Mutations in an antibody Fv designed against Mobilization protein

The target is Mobilization protein: MSKAENRAAAKAYHQEQERKRRELARAEAIKADLVELERLRRYLMFGKKVGEPAHELIDAIDDYVQKLTGDRTTLHTHNHRCG

The starting Fv has a heavy chain (H:) and a light chain (L:), each numbered sequentially: VH: QITLKESGPTLVKPTQTLTLTCTVSGFPLVLSRIHWIRQPPGKALEWLGVITLAGVTDYNAAFMSRLTITKDNSKNQVVLTMNNMDPVDTATYYCARYLLLPLAFDYWGQGTLVTVSS VL: DIQMTQSPSSLSASVGDRVTITCKASQDISGELAWYQQKPGKAPKLLIYDASSRYTGVPDRFSGSGYGTDFTFTISSLQPEDIATYFCQQSYSDPFTFGQGTKLEIK

A model of the two together, with the target as the first chain:
Amino acid sequence: MSKAENRAAAKAYHQEQERKRRELARAEAIKADLVELERLRRYLMFGKKVGEPAHELIDAIDDYVQKLTGDRTTLHTHNHRCG
Amino acid sequence: QITLKESGPTLVKPTQTLTLTCTVSGFPLVLSRIHWIRQPPGKALEWLGVITLAGVTDYNAAFMSRLTITKDNSKNQVVLTMNNMDPVDTATYYCARYLLLPLAFDYWGQGTLVTVSS
Amino acid sequence: DIQMTQSPSSLSASVGDRVTITCKASQDISGELAWYQQKPGKAPKLLIYDASSRYTGVPDRFSGSGYGTDFTFTISSLQPEDIATYFCQQSYSDPFTFGQGTKLEIK
């Protein structure tokens, strides 16, 4: 292969590695948000302050989960089952 | 309706500490990523930092020695503190909500002009 | 830091014209670029995200394209209400950085 072809291949490889790093960083940020949302959701579901304000915030959590995952039921208890 | 509103002093003397409050409404702060961004007169916007749902902060390295972002979810307030103000810090300061999907600032506050002068 | 360079700095065009603004990143940012409209004394408004996707409620005369380092924002038929400053913003790496803006005026 020519030197120009080798430089093009190396550039493509580095661009792909940077893309993968960015996708992983985004996935980790989404996972961190989901962890906090799950903690908050459990607190609201099983805390002493159950009521209309708690249900409204649970709904808002599920709406944000819909935005992050495409499935508003992701944090529901049935979705914690394996596979 | 979703709103963000910045409040605080409009005039600060050099070396003083600026404290700005972003009050959000129409969405729960506890579920939100809130950023601070400023715009010096006639210049590009500058990203200052973010506070996440969990209260984790990240700051622009150029400002990180002088910045603190905190929040109070029960008051729907995010607070920016910036130490050792200088005339070059004169700018309009914005808070904005950032979405991870899509990756963008979907709602901004109206902004508050902070002038730093003797 | 990733520097975002916009061209032109200002632009004068007639109603009905096709307007093109470019934004160049100092390094590959894949498609992680947004375009905003800012009118004097007002907060920025999101127009385009992910380089080419129109935000909700944005008229279809606004479009974006590009990937990597070179990005283009287009108004297909300029309207009087489109007088504003337009700027790009990268979200690929910290710190988020912004283009310096393009002031758009009507002839």
């Amino acid at each position: 292969m020519s030197k120009a072809e080798n430089r093009a291949a190396a550039k493509a490889y580095h661009q792909e590695q940077e893309r993968k790093r960015r996708e992983l960083a985004r996935a980790e940020a989404i996972k961190a948000d989901l962890v906090e949302l799950e903690r908050l959701r459990r607190y609201l579901m099983f805390g002493k302050k159950v009521g209309e304000p708690a249900h409204e915030l649970i709904d808002a959590i599920d709406d944000y989960v819909q935005k992050l995952t495409g499935d508003r039921t992701t944090l529901h208890t049935h979705n914690h089952r394996c596979g | 309706q979703i709103t963000l509103k910045e409040s605080g002093p409009t005039l600060v003397k050099p070396t003083q500490t600026l404290t700005l409050t972003c009050t959000v409404s129409g969405f729960p702060l506890v579920l939100s990523r809130i950023h601070w961004i400023r715009q010096p007169p006639g210049k590009a916007l500058e990203w200052l930092g973010v506070i996440t749902l969990a209260g984790v902060t990240d700051y622009n390295a150029a400002f990180m020695s002088r910045l603190t972002i905190t929040k109070d979810n029960s008051k729907n307030q995010v607070v920016l503190t910036m130490n050792n103000m200088d005339p070059v810090d004169t700018a309009t300061y914005y808070c904005a909500r950032y979405l991870l999907l899509p990756l963008a600032f979907d709602y901004w506050g109206q902004g508050t002009l902070v002038t730093v002068s003797s | 830091d990733i520097q975002m360079t916009q061209s032109p700095s200002s632009l004068s065009a007639s109603v009905g014209d096709r307007v093109t603004i470019t934004c160049k990143a100092s390094q590959d940012i894949s498609g992680e670029l947004a375009w905003y409209q800012q009118k004097p004394g007002k907060a920025p408004k999101l127009l385009i995200y992910d380089a080419s996707s129109r935000y909700t409620g944005v008229p279809d005369r606004f479009s974006g394209s590009g990937y990597g380092t070179d990005f283009t924002f287009t108004i297909s038929s300029l309207q009087p209400e489109d007088i504003a400053t337009y700027f790009c913003q990268q979200s690929y790496s910290d710190p988020f950085t912004f283009g310096q803006g393009t002031k758009l005026e009507i002839k």

Every structure described here, and every gain, loss or lack of change in binding, is computed rather than measured.

1. L:Ser93Ile, in CDR-L3, gives a predicted gain in binding over the starting design. The starting Fv cannot be placed on the target with confidence, so the serine has no dependable contacts for comparison. In the mutant, the larger, nonpolar isoleucine only grazes target Glu18, and so marginal a contact does not explain the gain. The mutation is kept, and this mutant becomes the parent sequence, the best design so far and the one on which further mutations are made.

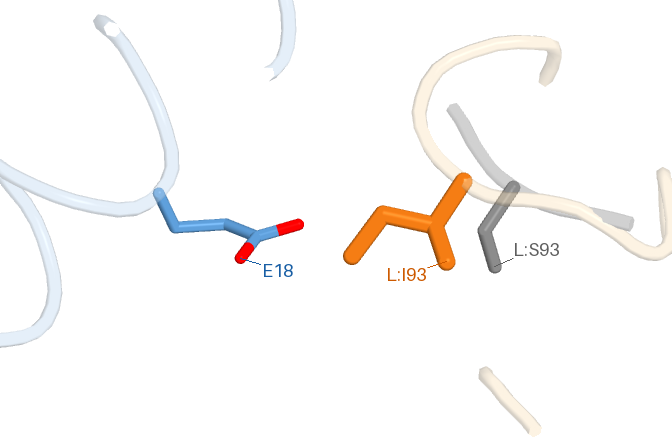
L:Ser93Ile beside target Glu18, with the old side chain in gray, the new one in orange and the target in blue. Each close-up shows one of several predicted models, with close polar atoms joined by dashes; some don't hold up in repeat predictions, and the text doesn't count them.

2. H:Leu31Phe, in CDR-H1, is predicted to weaken binding greatly. The parent's leucine rests against target Leu57, Ala60 and Ile61, which form a nonpolar patch on one face of a helix. With phenylalanine, no reliable binding mode emerges. Both side chains are hydrophobic, so the likely difficulty is shape: a broad, rigid ring may not fit where a branched aliphatic group does. H:Leu31 stays.

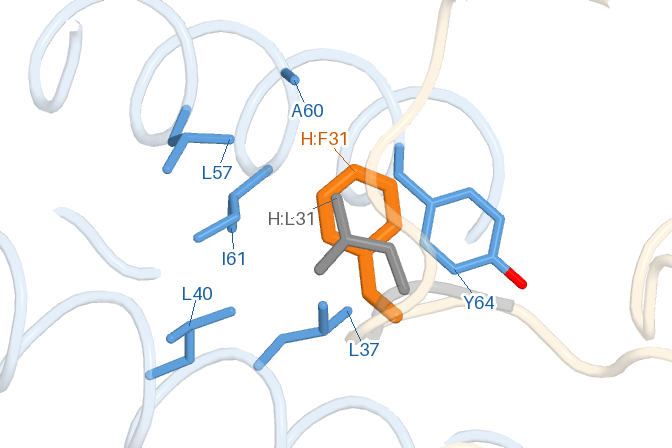
H:Leu31Phe among target Leu37, Leu40, Leu57, Ala60, Ile61 and Tyr64.

3. L:Glu32Arg, in CDR-L1, brings a large predicted loss. In the parent sequence, the glutamate forms salt bridges with target Arg22 and Arg26, which lie a helical turn apart. The mutant's position on the target is uncertain. Reversing the charge removes the partner of these arginines and would set another positive group beside them, plausibly turning attraction into repulsion. The glutamate is retained.

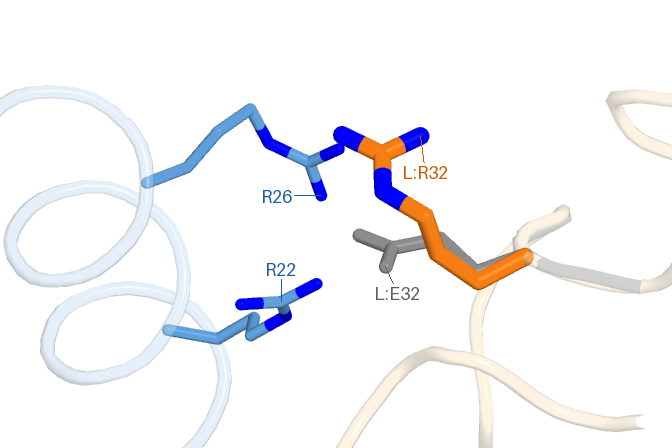
L:Glu32Arg superimposed on the parent's pose, with target Arg22 and Arg26.

4. For H:Leu100Arg, in CDR-H3, the prediction is much weaker binding. The leucine lies against target Ala29, Ile30 and Leu68, bridging nonpolar residues from separate helical stretches, whereas the arginine mutant yields no trustworthy complex. A charged group is costly to withdraw from water, and these side chains offer it little in return, which probably accounts for the loss. The parent sequence is unchanged.

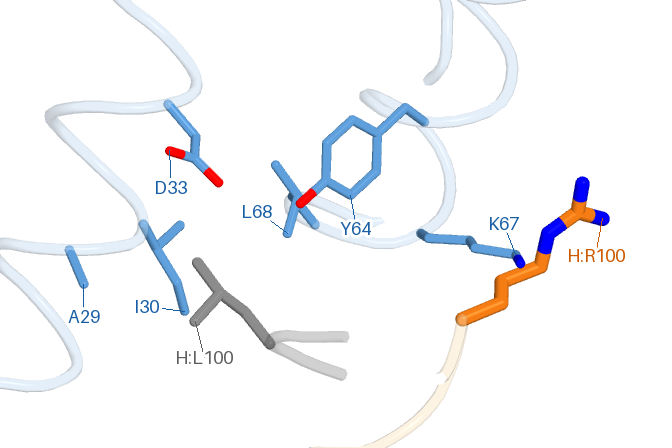
H:Leu100Arg overlaid on the parent's pose, with target Ala29, Ile30, Asp33, Tyr64, Lys67 and Leu68.

5. H:Pro28Leu, in CDR-H1, produces a predicted loss. Leucine touches target Leu57, just as proline does, but the neighboring H:Val30 and H:Leu31 both lose their contact with that residue. The new side chain thus finds no additional partner and appears to disturb the seating of the rest of the loop. A mutation can preserve its own contact and still cost others nearby. It is not carried forward.

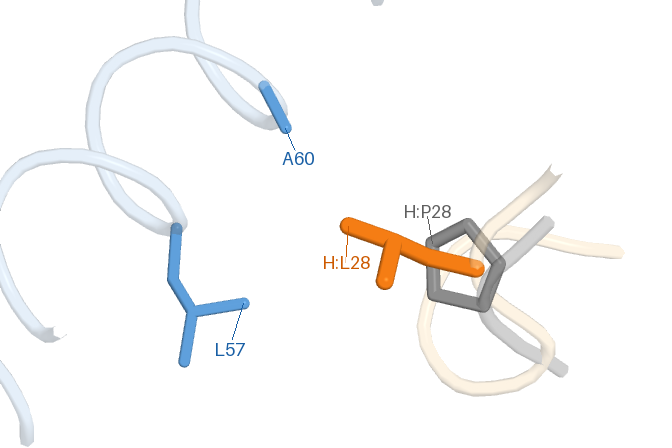
H:Pro28Leu with target Leu57 and Ala60.

6. H:Leu53Phe, in CDR-H2, is expected to weaken binding sharply. The leucine nestles among target Asp33, Glu36, Leu37 and Tyr64, a reminder that even acidic residues have carbon atoms against which a nonpolar group can lie. The phenylalanine mutant has no well-defined placement. The space between these residues may be too confined for an aromatic ring, and the leucine is kept.

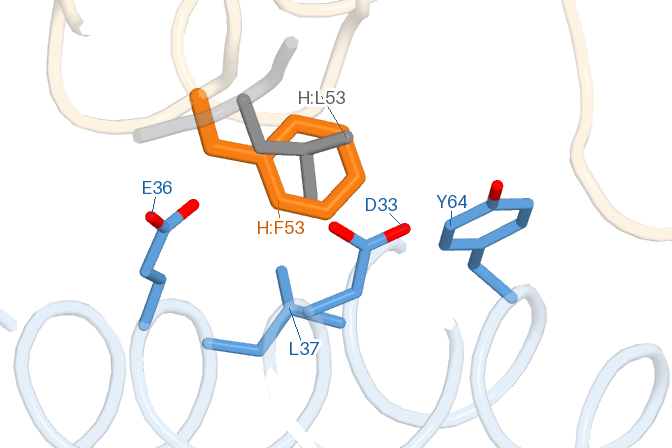
H:Leu53Phe with target Asp33, Glu36, Leu37 and Tyr64.

7. H:Leu53Glu, at the same position, gives a large predicted loss. The complex cannot be modelled with confidence, so the explanation must be inferred from the leucine's surroundings. Glutamate is not far from leucine in size, but it would bring a negative charge close to target Asp33 and Glu36 and offer less nonpolar surface to Leu37 and Tyr64. The mutant is set aside.

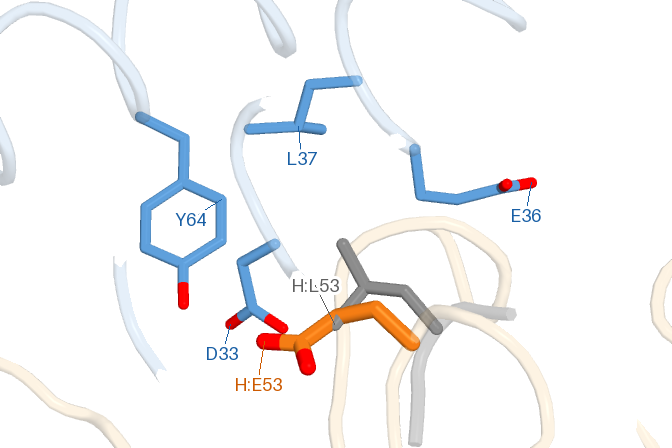
H:Leu53Glu placed on the parent's pose, among target Asp33, Glu36, Leu37 and Tyr64.

8. H:Arg33His/L:Glu32Trp, which alters CDR-H1 and CDR-L1 together, is predicted to weaken binding. In the parent sequence, H:Arg33 forms a salt bridge with target Asp33, while L:Glu32 pairs with target Arg22 and Arg26. Histidine is shorter than arginine and mostly uncharged at neutral pH, and tryptophan is bulky and neutral, so neither is likely to replace the ion pairing. The mutant lacks a dependable pose, and the loss cannot be divided between its mutations. Both are dropped.

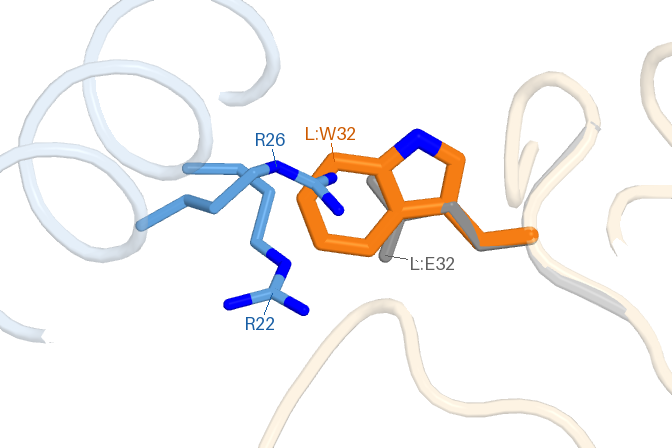
L:Glu32Trp superimposed on the parent's pose, beside target Arg22 and Arg26.

9. With H:Leu53Tyr, predicted binding falls steeply. The leucine's fit against target Asp33, Glu36, Leu37 and Tyr64 gives way to an uncertain complex. Tyrosine adds a hydroxyl that could in principle hydrogen-bond to an acidic neighbor, yet it fares poorly, as phenylalanine does. Together, the mutants at this position suggest a site suited to a moderately sized, uncharged aliphatic side chain. H:Leu53 remains.

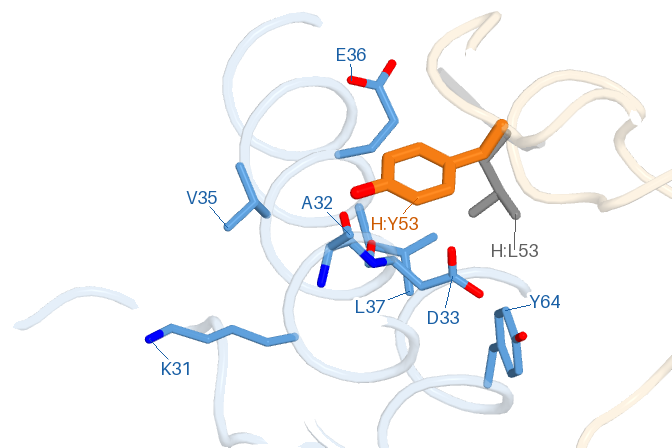
H:Leu53Tyr overlaid on the parent's pose, with target residues including Asp33, Glu36, Leu37 and Tyr64.

10. H:Leu101Gln/L:Ile93His, in CDR-H3 and CDR-L3, is predicted to strengthen binding. Where H:Leu101 lies against target Leu68, the glutamine lies against target Lys67 and hydrogen-bonds to target Arg26. A neutral amide is a reasonable match for these basic residues, since it can accept a hydrogen bond without adding positive charge. L:His93, like the isoleucine, only brushes target Glu18. Elsewhere, the framework residue L:Tyr67 gains a contact with target Arg19, and L:Tyr92 loses a backbone hydrogen bond to target Arg22. The glutamine's new bond may contribute, but neither mutation is tested alone, so the gain belongs to the pair. Both enter the parent sequence.

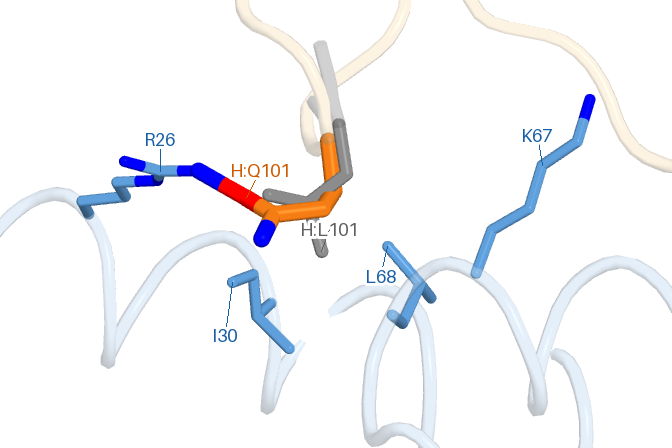
H:Leu101Gln with target Arg26, Ile30, Lys67 and Leu68.

11. L:Ser91Arg, in CDR-L3, leads to a large predicted loss. The serine residue makes a backbone hydrogen bond with target Arg22, and the mutant has no convincing placement. A backbone bond need not depend on the side chain, so a likelier cause is the positive charge introduced near a helix face that already carries target Arg19, Arg22 and Arg26. The serine stays.

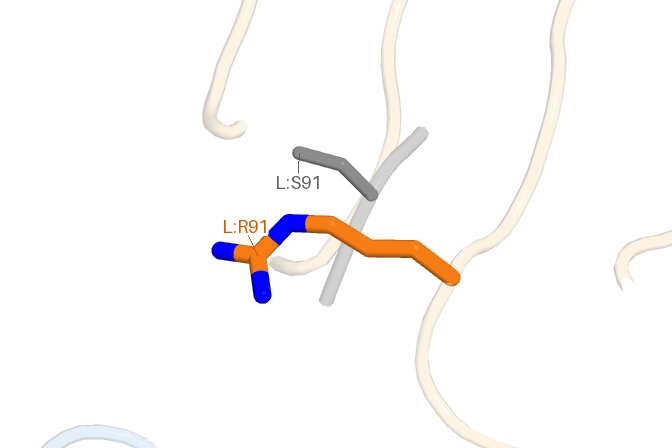
L:Ser91Arg, with no target residue near enough to be drawn.

12. L:Ser91Tyr/L:Tyr92Met, in CDR-L3, leaves predicted binding about the same. L:Tyr91 keeps the backbone hydrogen bond with target Arg22, which suggests that bulk alone does not explain the result with arginine, although the adjacent mutation may help make room. L:Met92 covers target Glu18, Arg19 and Arg22 as the tyrosine does, but lacks its hydrogen bond to the Arg19 backbone. Target Arg19 also loses its salt bridge with L:Asp28 and its contact with L:Tyr67, and L:Glu32 no longer packs closely against target Arg22. The contacts do not show why these losses cost so little. The parent sequence stands.

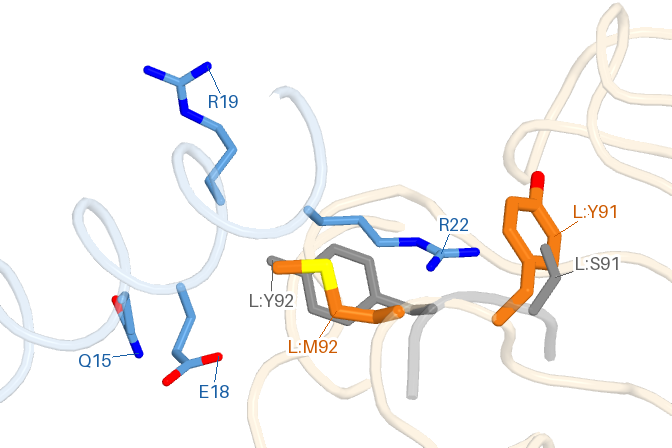
L:Ser91Tyr/L:Tyr92Met with target Gln15, Glu18, Arg19 and Arg22.

13. L:Glu32Tyr is predicted to weaken binding severely. In the current parent sequence, this CDR-L1 glutamate both lies against target Arg22 and forms a salt bridge with it; with tyrosine, the binding mode is unresolved. An aromatic ring can stack on arginine, but it cannot balance the charge. Every mutant lacking this glutamate shows a predicted loss, which points to the carboxylate as the useful feature, though all the replacements are also larger. L:Glu32 is kept.

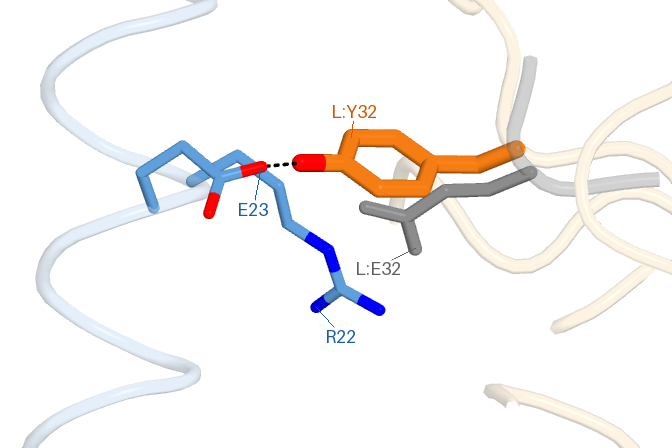
L:Glu32Tyr with target Arg22 and Glu23.

14. For L:Asp94Tyr, in CDR-L3, the result is a large predicted loss. Neither side chain makes a lasting contact with the target, and the differences appear elsewhere. L:Asp28 loses its contact with target Gln15 and its salt bridge with target Arg19. L:Tyr92 trades its hydrogen bond to the Arg19 backbone for one to target Glu18 and a backbone hydrogen bond to target Arg22. An indirect shift of the light-chain loops is plausible, but it is an incomplete explanation, because mutant 12 loses the same salt bridge with little effect. The aspartate is retained.

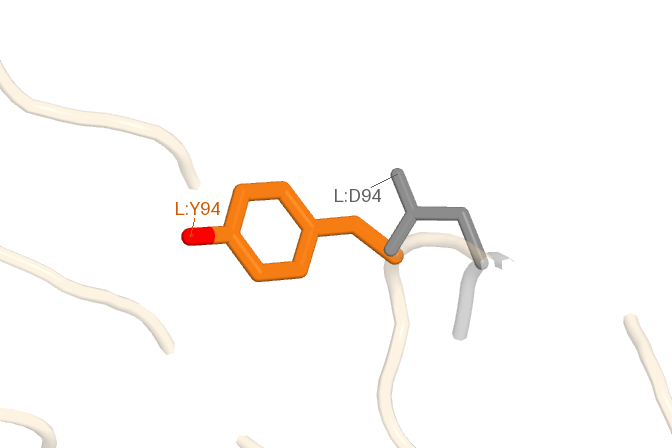
L:Asp94Tyr, with no target residue within drawing range.

15. H:Pro28Phe, in CDR-H1, yields a predicted gain. Proline reaches only target Leu57, whereas phenylalanine spreads across target Glu56, Leu57 and Ala60. Since leucine at this position gives a predicted loss, simply replacing proline with a hydrophobic residue is not enough. The benefit more probably comes from the flat ring covering adjacent turns of the helix. This mutant becomes the parent sequence.

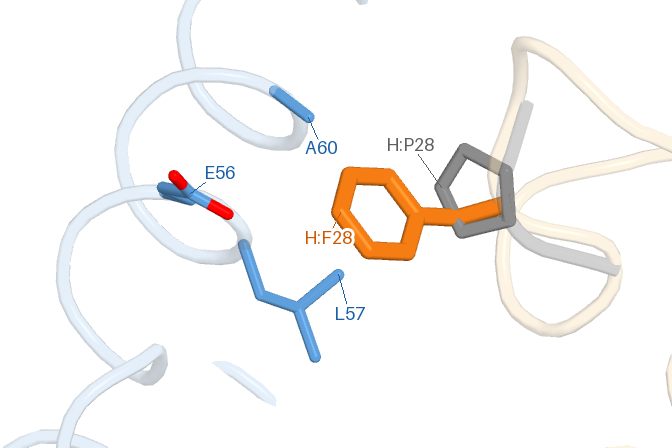
H:Pro28Phe with target Glu56, Leu57 and Ala60.

16. H:Leu100Ile, in CDR-H3, is predicted to be essentially neutral. Isoleucine preserves the contacts that leucine now makes with target Ala29 and Ile30 and also reaches target Asp33 and Leu68, while H:Leu53 loses touch with target Glu36. These changes may offset each other. The site appears to accept either aliphatic isomer, in contrast to arginine, and touching more residues does not in itself improve a design. The leucine stays.

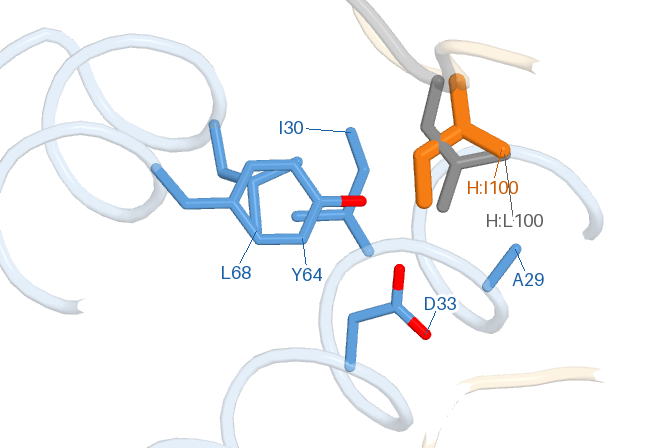
H:Leu100Ile with target Ala29, Ile30, Asp33, Tyr64 and Leu68.

17. H:Phe28Met, in CDR-H1, results in a predicted loss. Methionine holds on to target Leu57 but gives up Glu56 and Ala60, and the contact between H:Leu53 and target Glu36 also disappears. A slender, flexible side chain seems unable to cover the surface that the ring does, in agreement with the result for leucine. H:Phe28 is kept.

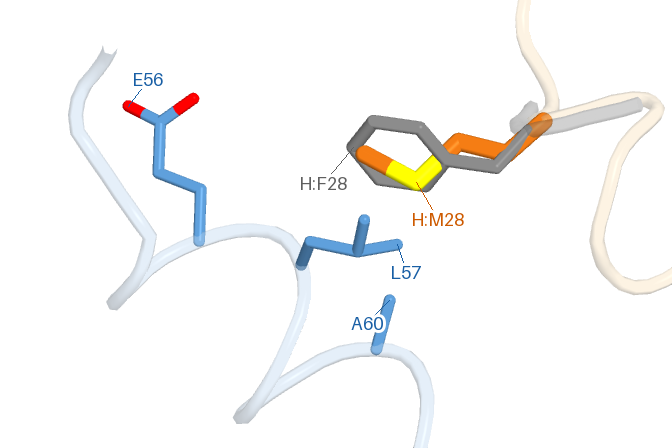
H:Phe28Met with target Glu56, Leu57 and Ala60.

18. H:Leu103Asp/L:Gly31Tyr, in CDR-H3 and CDR-L1, makes no appreciable difference to predicted binding. H:Leu103 rests against target Arg26, and the aspartate replaces that packing with salt bridges to target Arg22 and Arg26. Neither L:Gly31 nor L:Tyr31 engages the target consistently. The new ion pairs may only repay the lost packing and the cost of removing water from a charge, although an indirect effect of the tyrosine cannot be excluded. Neither mutation is adopted.

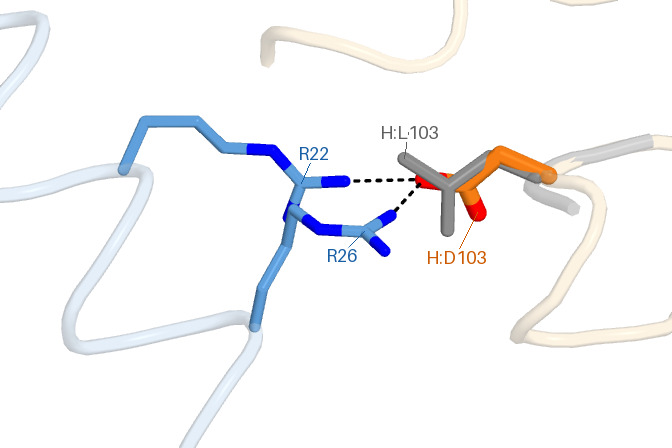
H:Leu103Asp with target Arg22 and Arg26.

The best design overall is mutant 15, which differs from the start by H:Pro28Phe/H:Leu101Gln/L:Ser93His. It shows a large predicted gain over the starting Fv, and its interface is modelled with moderate confidence.

Its sequence is: VH: QITLKESGPTLVKPTQTLTLTCTVSGFFLVLSRIHWIRQPPGKALEWLGVITLAGVTDYNAAFMSRLTITKDNSKNQVVLTMNNMDPVDTATYYCARYLLQPLAFDYWGQGTLVTVSS VL: DIQMTQSPSSLSASVGDRVTITCKASQDISGELAWYQQKPGKAPKLLIYDASSRYTGVPDRFSGSGYGTDFTFTISSLQPEDIATYFCQQSYHDPFTFGQGTKLEIK

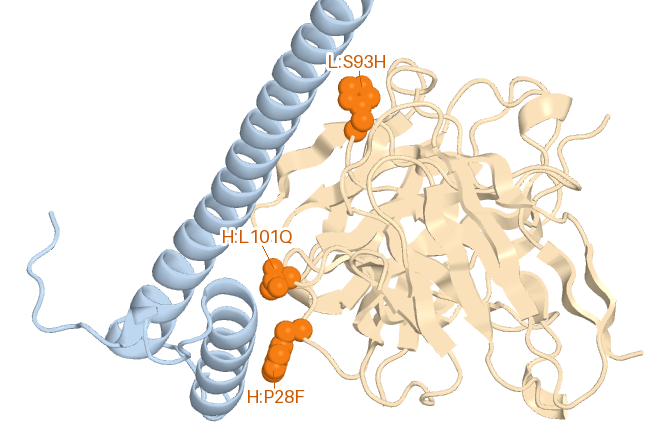
The whole final complex, with the target in pale blue, the binder in pale orange and the side chains that differ from the start as orange spheres.

Against this target, the predictions favor a heavy chain that fits closely to the nonpolar parts of the helices. H:Phe28, H:Val30 and H:Leu31 together cover target Leu40, Glu56, Leu57, Ala60 and Ile61, with an aromatic ring preferred at H:28 but leucine preferred to a ring at H:31. Leucine also suits H:53, next to target Leu37 and Tyr64, and either leucine or isoleucine suits H:100, against target Ala29 and Ile30. H:Arg33 supplies a positive partner for target Asp33. H:Gln101 and L:His93 are supported as a pair; in the final model the glutamine still meets target Lys67, although its hydrogen bond to target Arg26 is no longer seen.

Along the target's arginine-rich stretch, the predictions favor acidic and hydrogen-bonding partners, above all L:Glu32 for target Arg22. L:Asp28 pairs with target Arg19, and L:Ser91 and L:Tyr92 add hydrogen bonds and packing, though they tolerate joint replacement by tyrosine and methionine. The changes predicted to be worth avoiding are arginine at L:32, L:91 or H:100, an aromatic ring at H:31, H:53 or L:32, glutamate at H:53, leucine or methionine at H:28, and tyrosine in place of L:Asp94, even though that residue has no steady hold on the target.